Biochemist: What is the target here, and what are we starting from?

Structural biologist: It's ATP--cobalamin adenosyltransferase from Geoglobus acetivorans, an enzyme that attaches an adenosyl group to cobalamin (vitamin B12). The sequence shown may be only one domain of it. The binder is a nanobody. No binder we discuss has been made or tested; the structures and the effects on binding are all computed predictions.

Biochemist: Then here are the two sequences, each numbered straight through from its first residue.
Target: MKKANKTHLFNLELVEKDDLRIETVGSIDEANAFIGLAKTRIKDKKLRGILTDVQIMMFKAGSQCVGGDVKISEGDLKYLLDTINDLQKVVKMPDSFIILEKDEISALLSIARSIVRRAERRAVTLYRNGVVEYLLVEWLNKLSYLMYLMILAVQNGEYESIEL
Starting nanobody: QVQLQESGGGLVQAGGSLRLSCAASAAISDKAIVGWYRQAPGKERAAAAAAWRGRPIWAADSVKGRFTISRDNAKNTVYLQMNSLKPEDTAVYYCAAADIFAGTKPYWGQGTQVTVSS

Backbone model:
């Protein structure tokens, strides 16, 4: 029974099922699935294309966490930064407190964003343990902000503002 | 319960190419790591190349740029394209799959011999 709670990495090395690498990959995979579901509901081709590119990069992030050669690159971070800059030019930024989740699409993206933030917290620990480079942590952080902008973009400026 | 069977091995001259096939008896989970492993004479079995979610994720330094792993889900088959073969690539090649979330034993094939002559 010693091996009942273990699984394998790509080199067939046994690790515990609750290994932080497995939990981080699981979080990335979960967020990616929600992004995929949200993408099926989005009609705007540019926004769908951005989400498809994000999904490909999330595969790279997951591969990196299990020791794969396929990793988040400086170019992947640049992609997020450029996309953030482009979206900021066209979204209406709120000037008051708002509820982000207006509809199904924004709710799915908000769920995925929360899971990305969980994956970021785990990736910080992986970085501190020498498993991943800090670039992965930066990429996850910027992805969280990109997803915030995506939520605003899919709402087409129709926010539910709240007076506090 | 998934059975793996390798084919495509044989004798090849240095500089040549081979494509190994690994037929699975049923669909392999998309969450499984699938890989090619090799055991050279007198050595321990070692990973050569691995894929996850149908895409390559790793290759040993000794084979990078020369070996490419791929998958055909419609045929339940995993491939290893081996180019620019060297005598040092002589080994028994095994296909294996393991689901990183399930904790089950890896599925191993029976192996196929690759011999690279000078």
């Amino acid at each position: 029974m010693k091996k009942a709670n273990k699984t394998h990495l790509f080199n067939l090395e046994l690790v515990e099922k609750d290994d932080l690498r497995i939990e981080t990959v699981g979080s990335i995979d979960e967020a990616n699935a929600f992004i995929g579901l949200a993408k099926t509901r989005i009609k705007d081709k540019k926004l769908r294309g951005i989400l498809t590119d994000v999904q490909i990069m999330m595969f790279k992030a997951g591969s990196q966490c299990v020791g794969g050669d396929v990793k988040i690159s400086e170019g992947d971070l640049k992609y997020l930064l450029d996309t953030i800059n482009d979206l900021q030019k066209v979204v209406k930024m709120p000037d008051s407190f708002i509820i982000l989740e207006k509809d199904e699409i924004s709710a799915l993206l908000s769920i995925a964003r929360s899971i990305v933030r969980r994956a970021e917290r785990r990736a910080v620990t992986l970085y501190r343990n020498g498993v991943v480079e800090y670039l992965l942590v930066e990429w996850l952080n910027k992805l969280s902000y990109l997803m915030y902008l995506m939520i605003l973009a899919v709402q087409n400026g129709e926010y539910e503002s709240i007076e506090l | 319960q998934v059975q793996l069977q390798e084919s495509g091995g044989g004798l090849v001259q240095a500089g040549g190419s081979l494509r190994l096939s690994c037929a699975a008896s049923a669909a392999i989970s998309d969450k499984a790591i699938v890989g090619w492993y090799r055991q050279a004479p007198g050595k321990e079995r070692a990973a050569a190349a691995a894929a996850w979610r149908g895409r390559p994720i790793w290759a040993a330094d000794s084979v990078k740029g020369r070996f490419t792993i791929s998958r055909d889900n419609a045929k339940n088959t995993v491939y290893l394209q081996m180019n620019s073969l060297k005598p040092e690539d002589t080994a028994v090649y095994y296909c294996a799959a393991a689901d990183i979330f399930a904790g089950t034993k890896p599925y191993w094939g029976q192996g196929t011999q690759v011999t690279v002559s000078s």

Biochemist: What does the site look like?

Structural biologist: It combines greasy surface with acidic spots. The target's L9, F10 and L12 form one nonpolar stretch, while I22, V25 and F59 on its helices form another. D29 and D69 supply negative charge. In the starting model, the binder's K31 and R53 form salt bridges with D29, and K64 forms one with D69. W52 lies against V25, F59, G62 and S63, and Y37's side chain hydrogen-bonds to the backbone of F10.

Biochemist: Let's begin in CDR3. Is the I100L variant worse at binding the target than the parent sequence?

Structural biologist: No, it is predicted to be equivalent, so the parent sequence stays. I100 rests on the target's I22; L100 sits loosely among T7, H8, I22, V25 and V66. Nearby, I33 loses its contact with L9. Both side chains are nonpolar and similar in size, which probably explains the small effect.

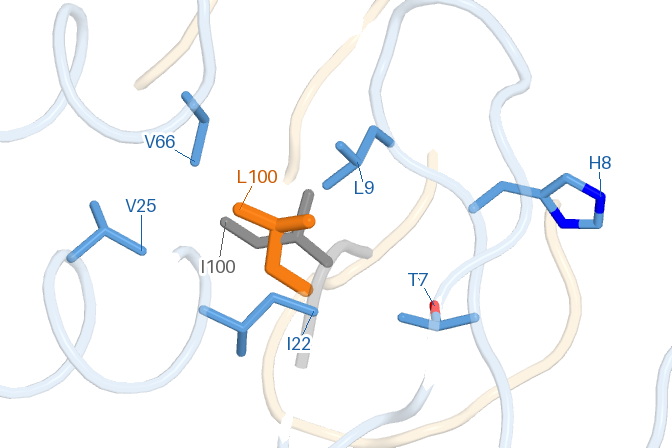
Close-up of I100L, with the old side chain gray, the new one orange and target residues T7, H8, L9, I22, V25 and V66 blue. Throughout, dashed lines are the polar contacts of just the one model drawn; some don't hold up in repeat predictions, and the text doesn't count them.

Biochemist: In CDR1, what does I33Y do to the binder's affinity for the target?

Structural biologist: Lowers it, by a wide margin in the predictions. I33 packs against the target's L9 and F10. With tyrosine the model no longer settles on a trustworthy pose, so I can't describe new contacts. The larger, partly polar ring may simply not suit this spot. The parent is unchanged.

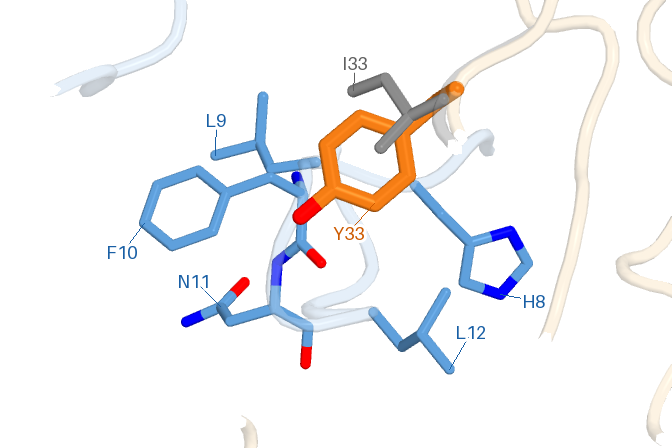
Close-up of I33Y, laid onto the earlier design's pose, with target residues H8, L9, F10, N11 and L12.

Biochemist: Could P56E, in CDR2, weaken the interaction with the target?

Structural biologist: Yes, it likely weakens it. P56 has only a loose contact with the target's V70, and the glutamate variant has no reliable pose. One possible reason is charge: E56 brings a negative group to a loop that already works beside the target's acidic D69. We keep P56.

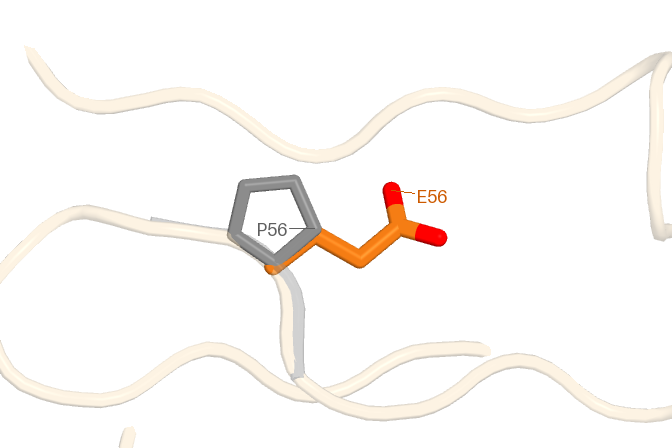
Close-up of P56E, where no target residue is close enough to be drawn.

Biochemist: Does W52F, also in CDR2, weaken or strengthen binding to the target?

Structural biologist: Weakens, and the predicted drop is large. W52 covers V25, F59, G62 and S63 on the target's helices. Phenylalanine is still aromatic but smaller, so it probably can't cover as much of that surface. The model gives no dependable pose to check this against, and W52 stays.

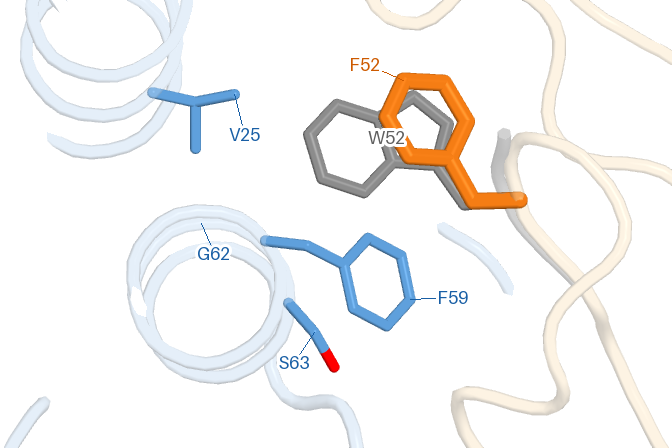
Close-up of W52F, laid onto the earlier design's pose, with target residues V25, F59, G62 and S63.

Biochemist: Back to position 100. When comparing with the parent sequence, has the I100N version improved binding to the target?

Structural biologist: No, binding is predicted to decline sharply. I100 sits against I22, a nonpolar target residue. Asparagine is polar and likely a poor match there, whereas leucine kept the greasy character and held steady. The asparagine variant's pose is too uncertain to read, and the parent keeps I100.

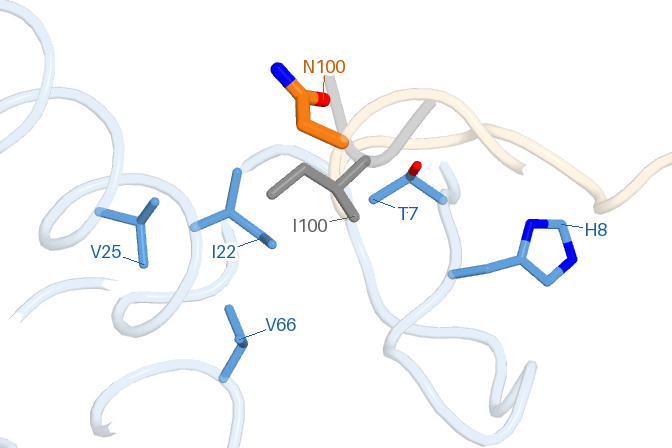
Close-up of I100N, laid onto the earlier design's pose, with target residues T7, H8, I22, V25 and V66.

Biochemist: Is the W52L variant worse at binding the target than the parent sequence?

Structural biologist: Yes, it is much worse by prediction. Leucine is nonpolar but lacks tryptophan's broad aromatic surface, so it probably leaves much of the V25, F59, G62 and S63 patch uncovered. Again there is no pose worth interpreting. W52 remains in the parent.

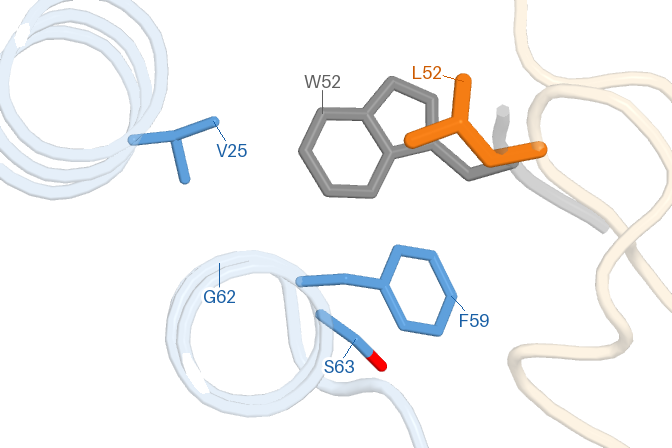
Close-up of W52L, laid onto the earlier design's pose, with target residues V25, F59, G62 and S63.

Biochemist: What does I33T do to the binder's affinity for the target?

Structural biologist: Nothing meaningful; predicted affinity holds steady. T33 still packs on the target's F10 but gives up I33's contact with L9. The F10 contact may be the more important of the two. With no gain, the parent keeps isoleucine.

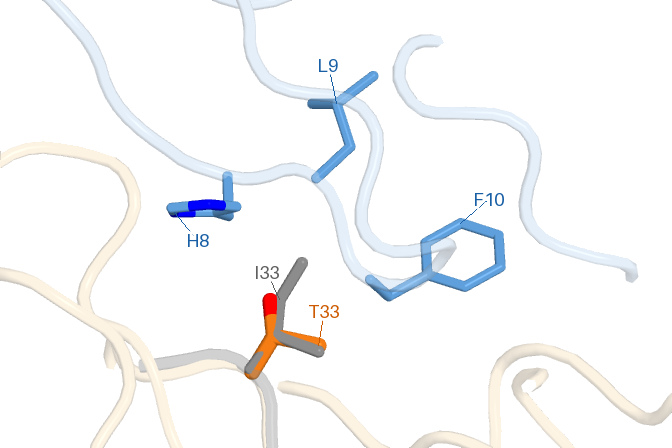
Close-up of I33T, with target residues H8, L9 and F10.

Biochemist: Could A50F, at the start of CDR2, weaken the interaction with the target?

Structural biologist: Yes, it likely weakens it. A50 is a small residue resting on the target's F10. Another aromatic ring might sound attractive there, but the model finds no confident placement for the variant. The likeliest problem is size, with too little room for phenylalanine. A50 stays.

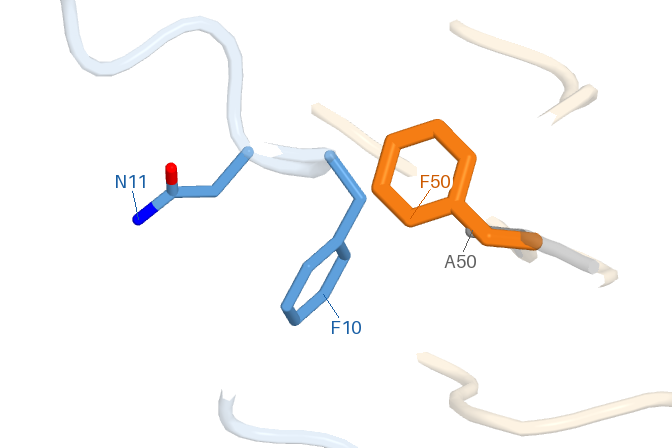
Close-up of A50F, with target residues F10 and N11.

Biochemist: Does D99N, in CDR3, weaken or strengthen binding to the target?

Structural biologist: Weakens, with a large predicted loss. The contacts don't explain it: D99 has no steady partner on the target, and the variant's pose is unreliable. The mutation removes a negative charge while barely changing the size, so that charge may matter in some way we can't see here. The parent keeps D99.

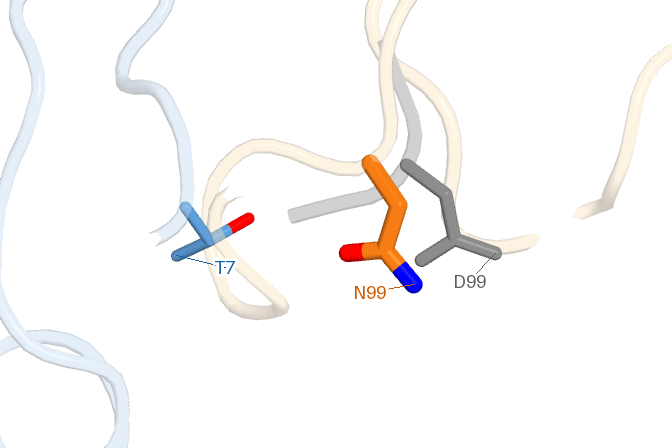
Close-up of D99N, laid onto the earlier design's pose, with target residue T7.

Biochemist: When comparing with the parent sequence, has the A98F version improved binding to the target?

Structural biologist: Yes, binding is predicted to improve. A98 only grazes the target's L12, while F98 packs on H8, L9, F10 and L12. Its large nonpolar ring probably suits that greasy stretch. W58 also picks up G68, though I33 loses L9. A98F is carried forward into a new parent.

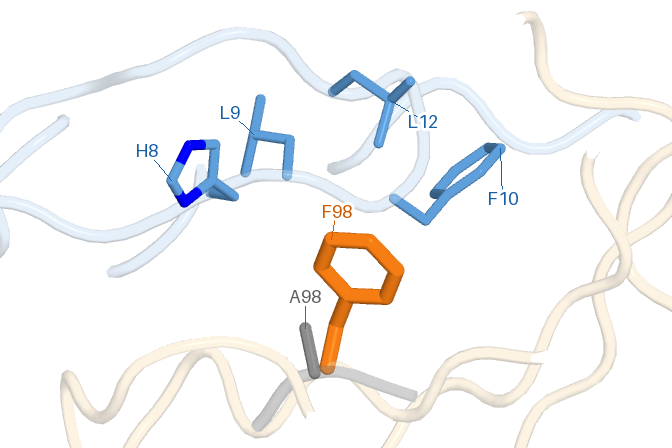
Close-up of A98F, with target residues H8, L9, F10 and L12.

Biochemist: Is the R55I variant, in CDR2, worse at binding the target than this new parent?

Structural biologist: No, it is better by prediction. Both R55 and I55 pack on the target's F59, so the list of contacts doesn't change. The likely gain is in character: a nonpolar side chain matches that ring better than a charged one with no acidic partner. The parent now carries A98F and R55I.

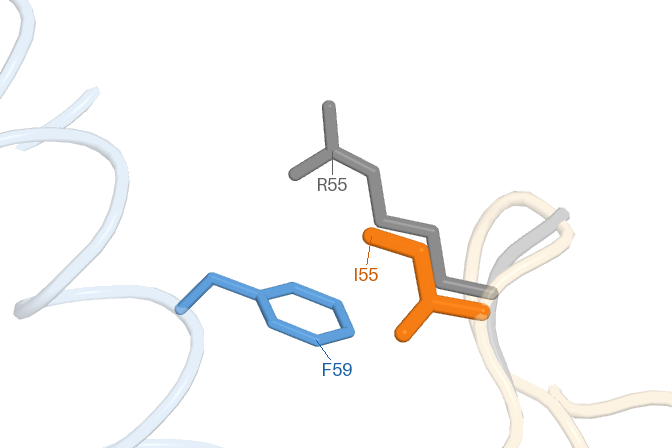
Close-up of R55I, with target residue F59.

Biochemist: What does R53L do to the binder's affinity for the target?

Structural biologist: Lowers it, according to the predictions. L53 keeps R53's packing on F59 but cannot form its salt bridge with the target's D29, and that lost charge pairing probably costs more than is gained elsewhere. K31 now also packs on D29, and the backbone of G103 hydrogen-bonds to K17. R53 stays.

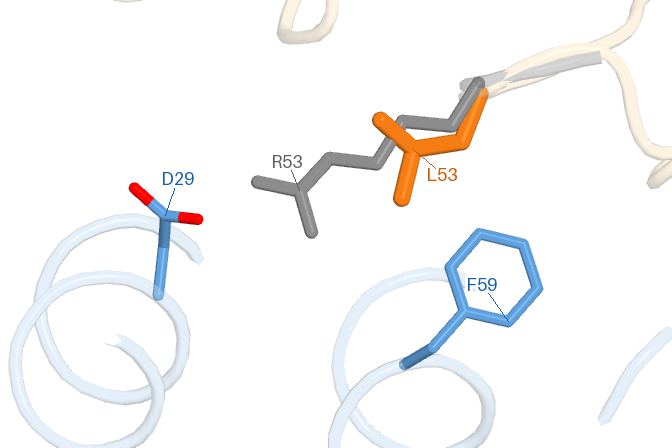
Close-up of R53L, with target residues D29 and F59.

Biochemist: Could I57L weaken the interaction with the target?

Structural biologist: Yes, it likely weakens it a great deal. I57 packs on the target's F59 and S63; L57 keeps S63 but swaps F59 for F10. The backbone pairing with D69 survives, and I100's backbone gains a hydrogen bond to T7. Losing F59 may be what hurts, since the two side chains are equally greasy. I57 stays.

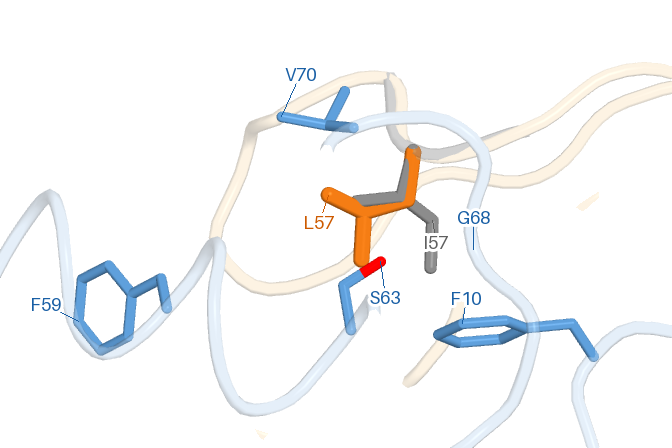
Close-up of I57L, with target residues F10, F59, S63, G68 and V70.

Biochemist: Does A59T weaken or strengthen binding to the target?

Structural biologist: Weakens, in the predictions. Position 59 hydrogen-bonds to D69 through its backbone, and that bond remains. I100's backbone gains one to T7, but W58 loses its contact with G68. The bulkier threonine may be disturbing its neighbour. A59 is kept.

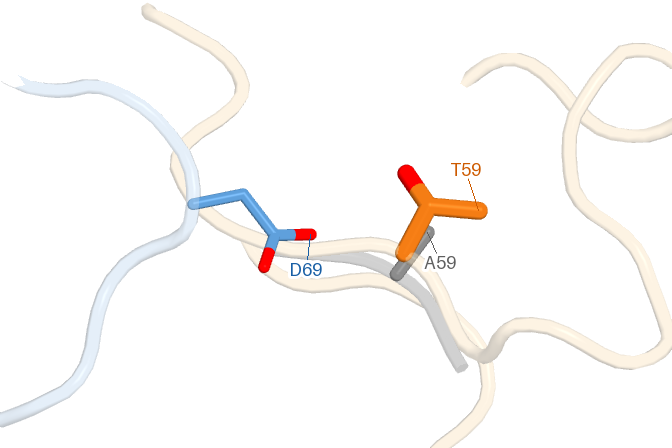
Close-up of A59T, with target residue D69.

Biochemist: When comparing with the parent sequence, has the R53K version improved binding to the target?

Structural biologist: Yes, binding is predicted to improve. K53 preserves both the salt bridge with D29 and the packing on F59, as expected when one positive side chain replaces another. I100 now packs on D29 too, though the contacts don't firmly explain why lysine beats arginine. The parent now has A98F, R55I and R53K.

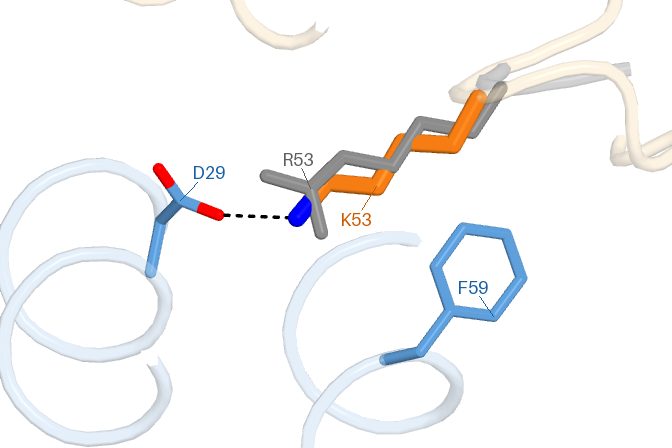
Close-up of R53K, with target residues D29 and F59.

Biochemist: Is the I33L variant worse at binding the target than that parent?

Structural biologist: Yes, it is far worse by prediction. L33 still packs on F10, but F98 loses L9 and I100 loses D29, while F101 gains V25. Shape may be the issue: isoleucine and threonine both branch right beside the backbone, and leucine and tyrosine don't. I33 stays.

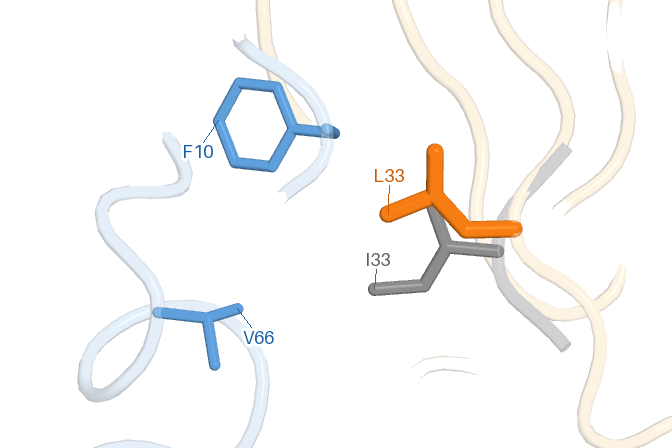
Close-up of I33L, with target residues F10 and V66.

Biochemist: So which design comes out on top?

Structural biologist: The parent with A98F, R55I and R53K, predicted to bind far better than the starting nanobody.
Best design: QVQLQESGGGLVQAGGSLRLSCAASAAISDKAIVGWYRQAPGKERAAAAAAWKGIPIWAADSVKGRFTISRDNAKNTVYLQMNSLKPEDTAVYYCAAFDIFAGTKPYWGQGTQVTVSS

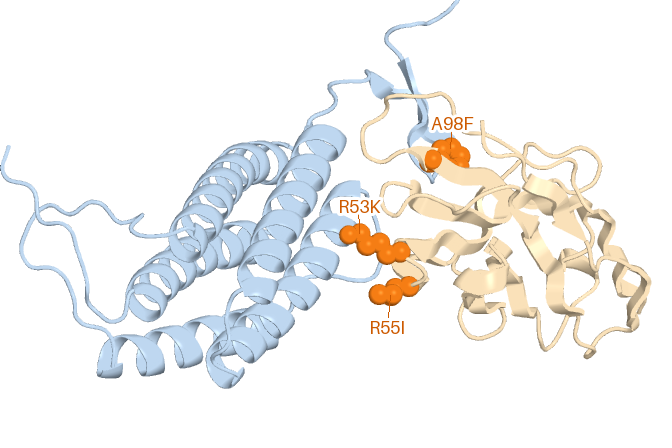
The whole complex, with the target pale blue, the binder pale orange and the side chains that differ from the start shown as orange spheres.

Biochemist: What does this target want from a binder, then?

Structural biologist: The predictions favor greasy contacts framed by positive charge. At 52, keep tryptophan over V25, F59, G62 and S63; both smaller replacements fail badly. At 98, a large aromatic suits H8, L9, F10 and L12. Position 55 does better with nonpolar isoleucine against F59, and position 57 favors isoleucine over leucine.

Biochemist: And the charges?

Structural biologist: Position 53 should be positive to pair with D29, with lysine modelled as better than arginine. K31 and K64 also form salt bridges, with D29 and D69, but neither was varied, so their importance is inferred from contacts alone.

Biochemist: What should a designer avoid?

Structural biologist: Avoid phenylalanine at 50 and threonine at 59, where alanine is favored, and a polar asparagine at 100, where leucine is tolerated. At 33, isoleucine or threonine is acceptable, but tyrosine and leucine are not. Glutamate at 56 is disfavored, and D99 is best left alone, even though its role remains unexplained.